Designing a minibinder against FliW

The target is flagellar assembly factor FliW from a Clostridia bacterium: MQIETSRFGLLAYEKEDLIHFAGGLFGFEHLKDYLVLPLENNPAFYWLQSVEDGEVAFLLTDPFLFFPSYTVELDEEIRKKLAVEKREQVAVYVIVTVPSADVRDMTANLIGPLVINLASRRGEQYILYGTDYHTKHLLFTNQGSQAGGAGG

The starting binder has 63 residues: RLRIEPTPEQEELREKEPFFNPSDIKEQVKEDEKATEFSEKLNKKIEEKVKKKGGGGDDEEHQ

A model of the two together, with the target as the first chain:
Amino acid sequence: MQIETSRFGLLAYEKEDLIHFAGGLFGFEHLKDYLVLPLENNPAFYWLQSVEDGEVAFLLTDPFLFFPSYTVELDEEIRKKLAVEKREQVAVYVIVTVPSADVRDMTANLIGPLVINLASRRGEQYILYGTDYHTKHLLFTNQGSQAGGAGG
Amino acid sequence: RLRIEPTPEQEELREKEPFFNPSDIKEQVKEDEKATEFSEKLNKKIEEKVKKKGGGGDDEEHQ
């Protein structure tokens, strides 16, 4: 299968590569099927590319790499919809906005994560009602010196 | 309920070394006005939905 994309040119993919969002994403409910394309030499970022509209893509990150206190609770309804049998099947991504040429201003949408079952290849954008999360959490905070990581 | 928390692998990656170099990210995600436009549209839709559910609506004040 192939799709012409604005960012990557012609992409070839297999059906097994797709993640199916039965409800779509907020504001993009008509687009259901996506590819998750890792960025080169950076294990933290991905493009979520529509295979139904080659112009539509979203930058994603792994929120647990930037926000150590971040948690997502899944209720029974979402677990059944995604066919989740065990925690290891679940991947969580968040949509990143890059508002300008200064990538240090990029933000993550922590209130509306994408929850994906990698075994069933089903995904949902899930809103974390009742939390203090918002749509624009800065990824690069407390960045005095990033040399040599803080943890240890 | 199922609570999703960082895995040992994610914790190890976060601690292992600073791989979140802004310079590297800048080159690969440089100014993409359409991607920014799409993510901002999505964020606005979520904000609207949260406002209606979160009880900030005027209906709750009157009812």

The binder's opening strand pairs with target Val72 and Leu74, and its first helix rests on target Phe64 and Leu65. A long loop leads to a second helix, which covers target Phe26, Phe28 and Phe58. All structures and outcomes here are computed, and none comes from an experiment.

Each round changes the best design so far and is compared with it. Changed residues are always the binder's, and the partners they touch are the target's.

Round 1. The changes are Pro18 to Val, Lys26 to Ile and Phe38 to Tyr. Pro18 has no steady partner, Lys26 touches Val103, and Phe38 sits against Phe28, Glu55, Val56 and Phe58. The predicted effect is neutral, so the starting design stays. Ile26 adds Ala101 and Met106, while Tyr38 keeps the hydrophobic contacts, suggesting either ring suits this patch.

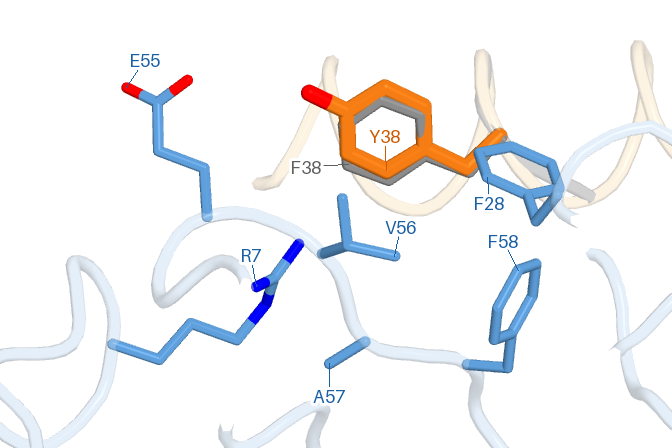
Phe38 to Tyr near target Phe28, Val56 and Phe58, with the old side chain gray, the new one orange and target residues blue. Here and below, any dashes link polar atoms that lie close in one sampled model; the text counts only contacts that most of the models share.

Round 2. Arg1, grazing Glu73 and Leu74, changes to Glu; Phe19, on Pro43, to Ile; and Glu40, on Thr97, to Asp. The design ranks about level and is set aside. Glu1 approaches the like-charged Glu73, Ile19 loses contact and Asp40 only brushes the surface, so these positions probably contribute little.

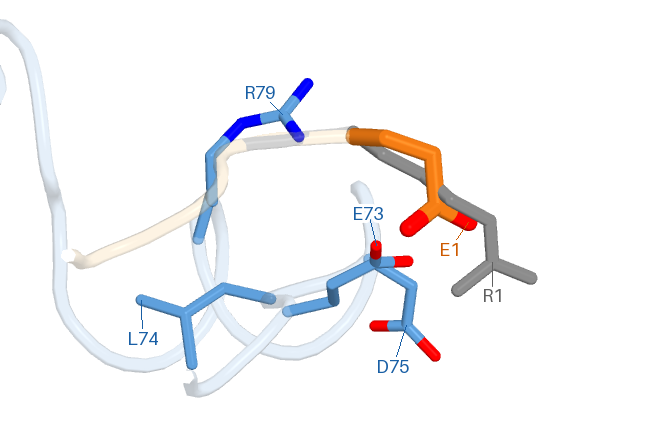
Arg1 to Glu beside target Glu73 and Leu74.

Round 3. This round takes Pro6 to Met, Gln28 to Glu and Leu42 to Val. Pro6 touches Phe64, Gln28 meets Leu39 and Glu40, and Leu42 lies among Leu25, Phe26, Phe58, Ile95 and Gln125. The predicted effect is positive, and all three changes carry forward. Met6 also reaches Pro68, Glu28 adds hydrogen bonds to target Asn41 and Asn42, and Val42 settles against Phe28, Phe58 and Ile95. Longer reach, extra bonds or reduced crowding could each be responsible.

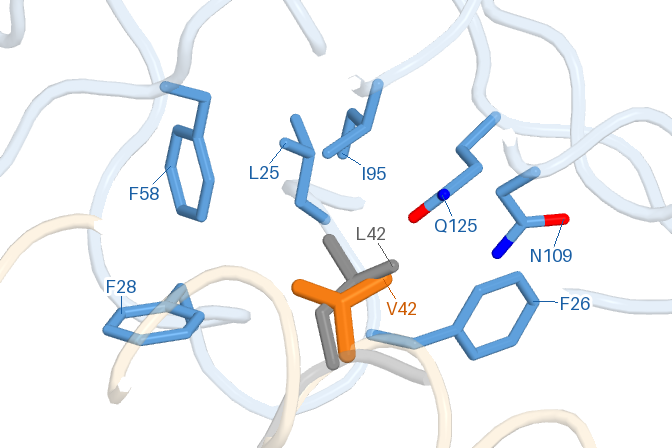
Leu42 to Val among target Phe26, Phe28, Phe58 and Ile95.

Round 4. Phe20, against Phe45, Phe66 and Phe140, changes to Met, while Asn21 and Gly56, neither with a steady partner, both become Ser. The ranking hardly moves, and nothing is kept. Met20 only skims the target, so a ring here appears dispensable.

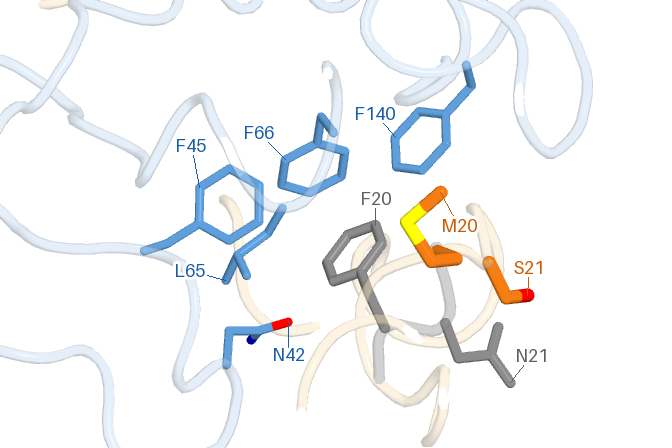
Phe20 to Met and Asn21 to Ser near target Phe45, Phe66 and Phe140.

Round 5. Next come Pro22 to Ala, Glu28 to Ala and Ile46 to Val. Pro22 rests on Phe140, Glu28 bonds to the target's Glu40–Asn42 loop, and Ile46 touches Phe26, Ile127 and Thr135. The set is computed to be neutral and is dropped. Val46 keeps those partners, but both alanines barely reach the target, which argues against Glu28's bonds being essential.

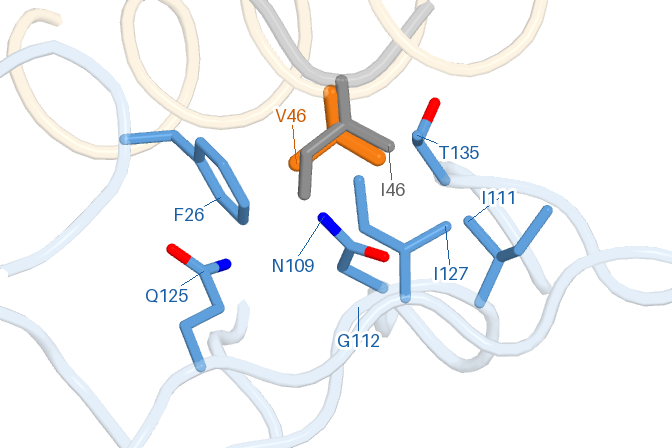
Ile46 to Val near target Phe26, Ile127 and Thr135.

Round 6. Leu13, on Leu65, changes to Lys, and Lys41 and Lys45, lying along the target's Phe26–Phe28 stretch, both change to Ala. The result is expected to bind about as well and is not adopted. Lys13 still touches Leu65, and the alanines keep the aromatic contacts while losing Gly27. The lysines' length and charge seem optional.

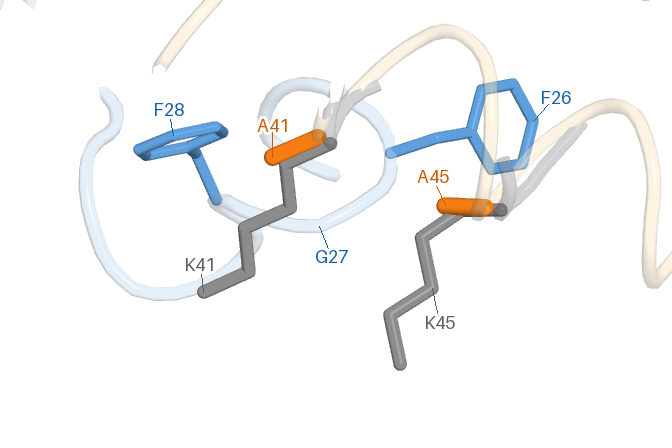
Lys41 to Ala and Lys45 to Ala beside target Phe26, Gly27 and Phe28.

Round 7. Ile4 to Phe comes with Phe20 to Met and Glu28 to Lys. Ile4 fills a pocket of Phe64, Leu74, Arg87, Val90 and Val92; the other two touch the partners seen in rounds 4 and 5. The predicted effect is negligible, leaving the best design so far in place. Phe4 loses Phe64 but preserves the backbone pairing with Val72, so the pocket apparently accepts a larger hydrophobe. Lys28 gives up the loop hydrogen bonds.

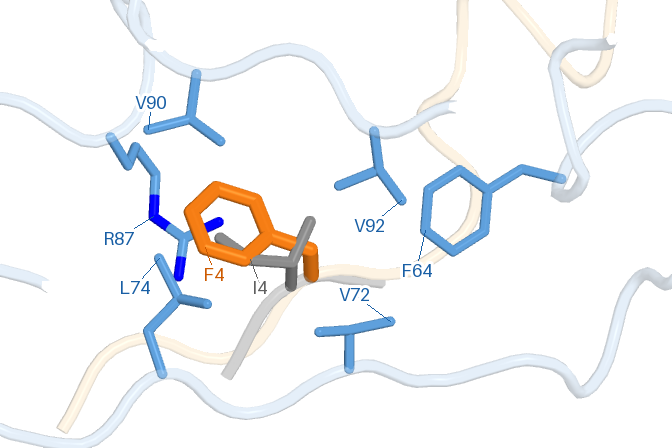
Ile4 to Phe among target Phe64, Leu74, Val90 and Val92.

Round 8. Glu28, on the target loop, changes to Ala, while Ile46 and Lys49, both touching Phe26 and Ile127, become Leu. This version ranks about the same and goes no further. Both leucines retain those two partners, suggesting that several kinds of aliphatic chain can cover this surface.

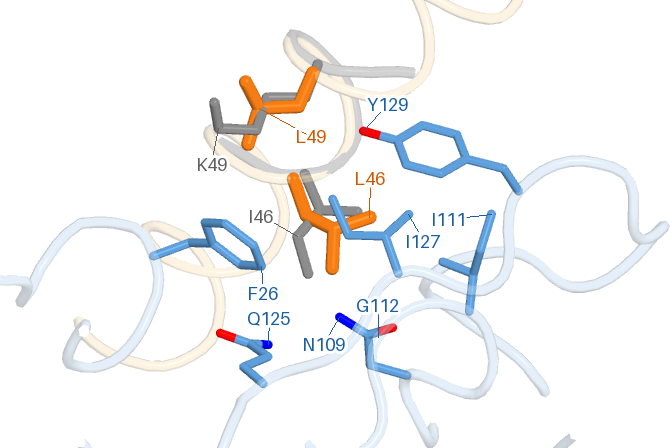
Ile46 to Leu and Lys49 to Leu near target Phe26 and Ile127.

Round 9. The changes are Arg1 to Val, Pro22 to Leu and Phe38 to Tyr. Arg1 skims the Leu74 region, Pro22 touches Phe140, and Phe38 occupies its hydrophobic patch. Predicted binding is essentially unchanged, so none is retained. Val1 meets Glu73, Leu22 stays on Phe140, and Tyr38 adds a hydrogen bond to Glu55, perhaps worth little because water competes for it.

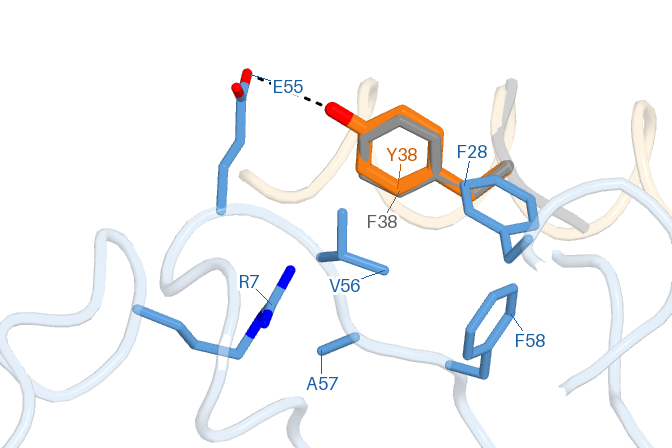
Phe38 to Tyr near target Phe28, Glu55 and Phe58.

Round 10. Arg1 to Asn is joined by Val42 to Thr and Asn43 to Ser. Arg1 makes only glancing contact, Val42 touches Phe28, Phe58 and Ile95, and Asn43 bonds to Asn109 while resting on Thr135. The combination is computed to be favorable and becomes the best design so far. Asn1 lies against Leu74 and Asp75, and Ser43 keeps only Thr135. Thr42 trades hydrophobic packing for a hydrogen bond to the Phe26 backbone. Satisfying that backbone with a valine-sized residue may help, though no change is tested alone.

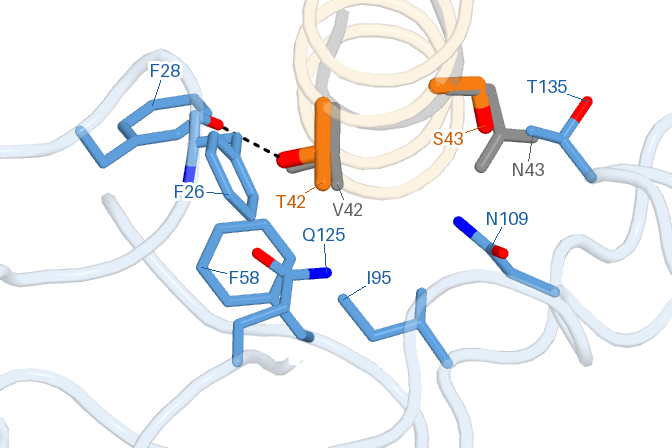
Val42 to Thr and Asn43 to Ser near target Phe26, Asn109 and Thr135.

Round 11. Leu2, against Leu74, Arg79 and Arg87, changes to Phe; Arg14, touching Pro68 and bonding to the Leu65 backbone, to Glu; and Phe20, now on Leu65 and Phe66, to Gln. The design is expected to be a weaker binder and is discarded. Phe2 shifts its packing from Leu74 toward Val84 and Lys86, Glu14 loses the hydrogen bond, and Gln20 has no steady contact. Uncovering the hydrophobic surface around Leu65 is a plausible cause.

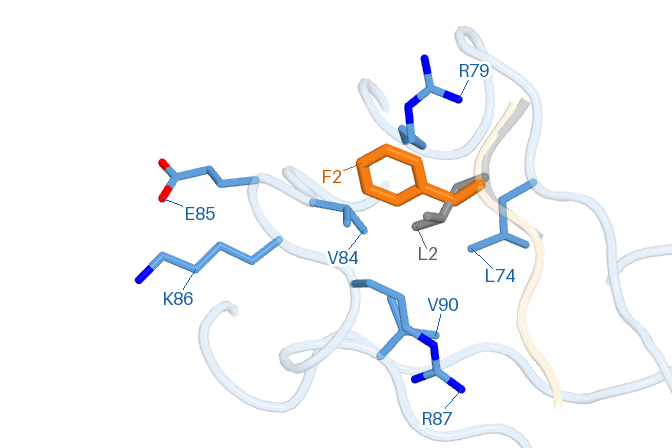
Leu2 to Phe near target Leu74, Arg79, Val84 and Arg87.

Round 12. This round takes Gln10 to Lys, Leu13 to Gln and Glu31 to Tyr. Gln10 bonds to Asp62, Leu13 touches Leu65, and Glu31 lies on Pro99 and Ser100, bonding to the Ala101 backbone. The predicted effect is neutral, and the changes are left behind. Lys10 forms a salt bridge with Asp62, Gln13 stays on Leu65, and Tyr31 keeps the packing without the bond. Gains and losses may cancel.

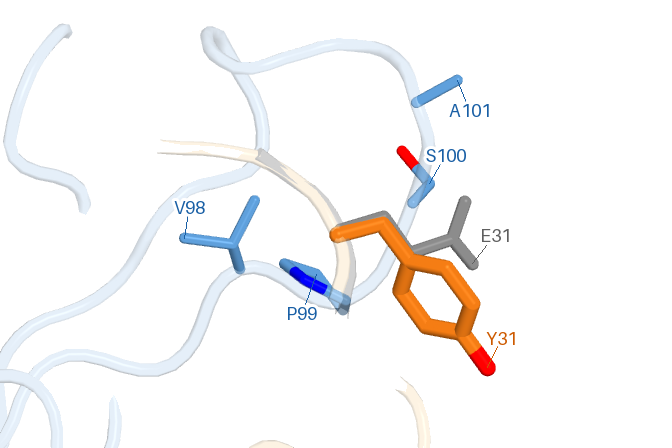
Glu31 to Tyr beside target Pro99, Ser100 and Ala101.

Round 13. Leu2 to Ile and Ile4 to Phe alter the strand residues flanking target Leu74, while Phe38 to Ala alters the contact with Phe28, Glu55, Val56 and Phe58. The design ranks lower and is dropped. Ile2 stops packing against Leu74, Phe4 keeps its pocket partners, and Ala38 loses Glu55 and Val56. Since round 7 tolerates Phe4, the other two changes are likelier causes.

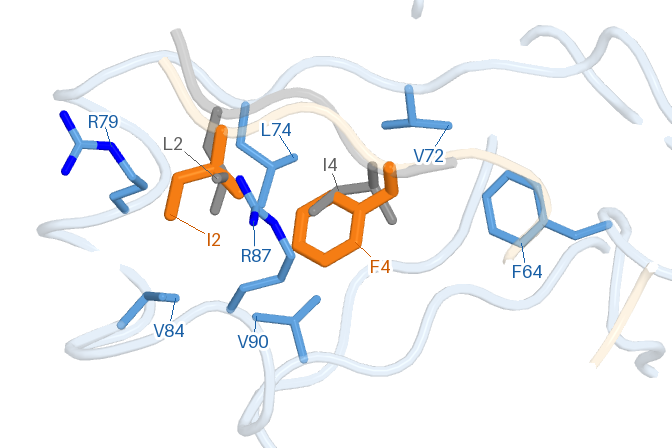
Ile4 to Phe and Leu2 to Ile near target Phe64, Leu74 and Arg87.

Round 14. Ile4, in its pocket, changes to Leu; Val29, on Asn42, Phe45 and Met106, to Ile; and Lys41, on Gly27 and Phe28, to Asn. The computed effect is neither favorable nor unfavorable, so nothing carries forward. Ile29 adds Leu39 and Leu59, and binder Asn41 keeps only Phe28. Leu4 preserves the strand pairing and most pocket contacts, again suggesting that exact shape is secondary.

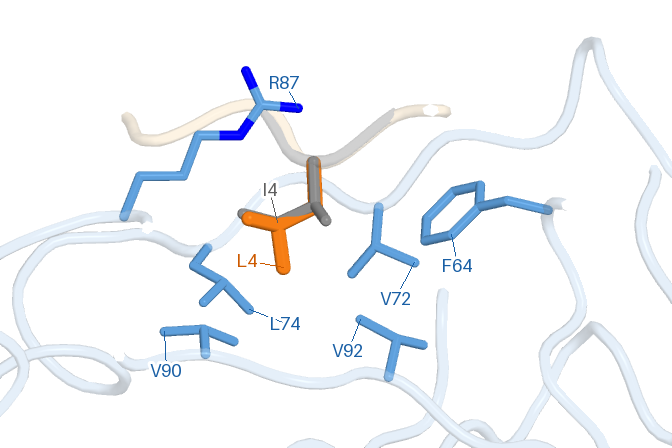
Ile4 to Leu among target Val72, Leu74, Val90 and Val92.

Round 15. Here the changes are Ile4 to Asn, Asp32 to Leu and Ser39 to Met. Ile4 sits in its pocket, Asp32 forms a salt bridge with Arg7, and Ser39 bonds to Thr97. The predicted effect is strongly negative, and the set is rejected. Asn4 moves toward Asp62, and the strand loses its pairing with both Val72 and Leu74. Leu32 and Met39 exchange their polar bonds for hydrophobic contacts, including Leu59. A polar residue in the greasy pocket probably dislodges the strand, although all three changes may contribute.

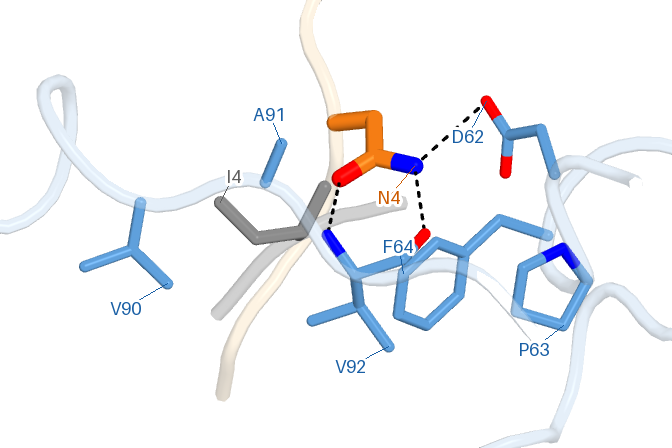
Ile4 to Asn near target Asp62, Phe64 and Val92, with the old binder laid onto the new pose.

Round 16. Glu28, bonded to the Glu40–Asn42 loop, changes to Gln; Glu31, along Pro99–Ala101, to Ala; and Phe38, on its patch, to Leu. This is computed to be unfavorable and is not kept. Gln28 retains only Leu39, Ala31 loses contact, and Leu38 loses Glu55. Earlier rounds tolerate losing Glu28's bonds, so suspicion falls on the lost packing at 31 or the missing ring at 38.

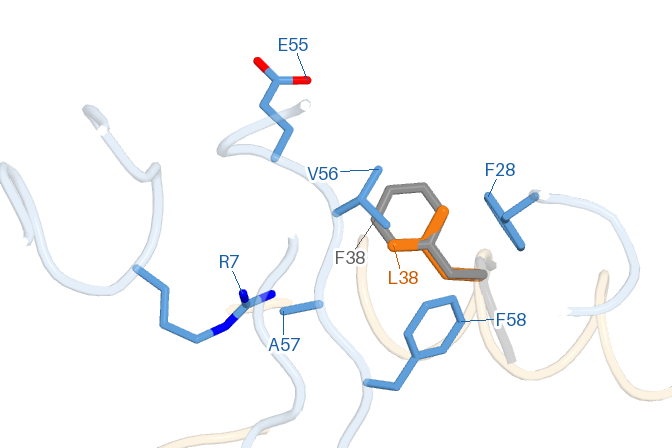
Phe38 to Leu near target Phe28, Glu55, Val56 and Phe58.

The best design overall comes from round 10. It carries Asn1, Met6, Glu28, Thr42 and Ser43, ranks far higher than the start, and has a confidently predicted interface: NLRIEMTPEQEELREKEPFFNPSDIKEEVKEDEKATEFSEKTSKKIEEKVKKKGGGGDDEEHQ

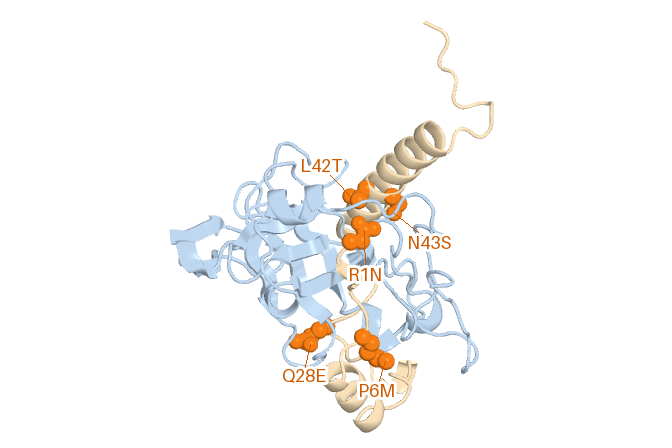
The final complex, with the target pale blue, the binder pale orange and side chains that differ from the start as orange spheres.

For this target, the predictions favor a strand paired with target Val72 and Leu74, carrying Leu at binder position 2 and a hydrophobe at 4. They favor Phe or Tyr at 38, over target Phe28 and Phe58, and a compact residue at 42, where the best design's Thr bonds to the target's Phe26 backbone. Ile, Val and Leu all appear acceptable at 46, while 13, 22, 28, 41 and 45 seem forgiving.

Because changes come in groups, the warnings are tentative. The predictions disfavor a polar residue at 4, losing the ring at 38, and stripping binder Arg14 and Phe20 from target Leu65. Binder Asp32 and Ser39 are also worth keeping, since replacing them with hydrophobes accompanies the largest predicted loss.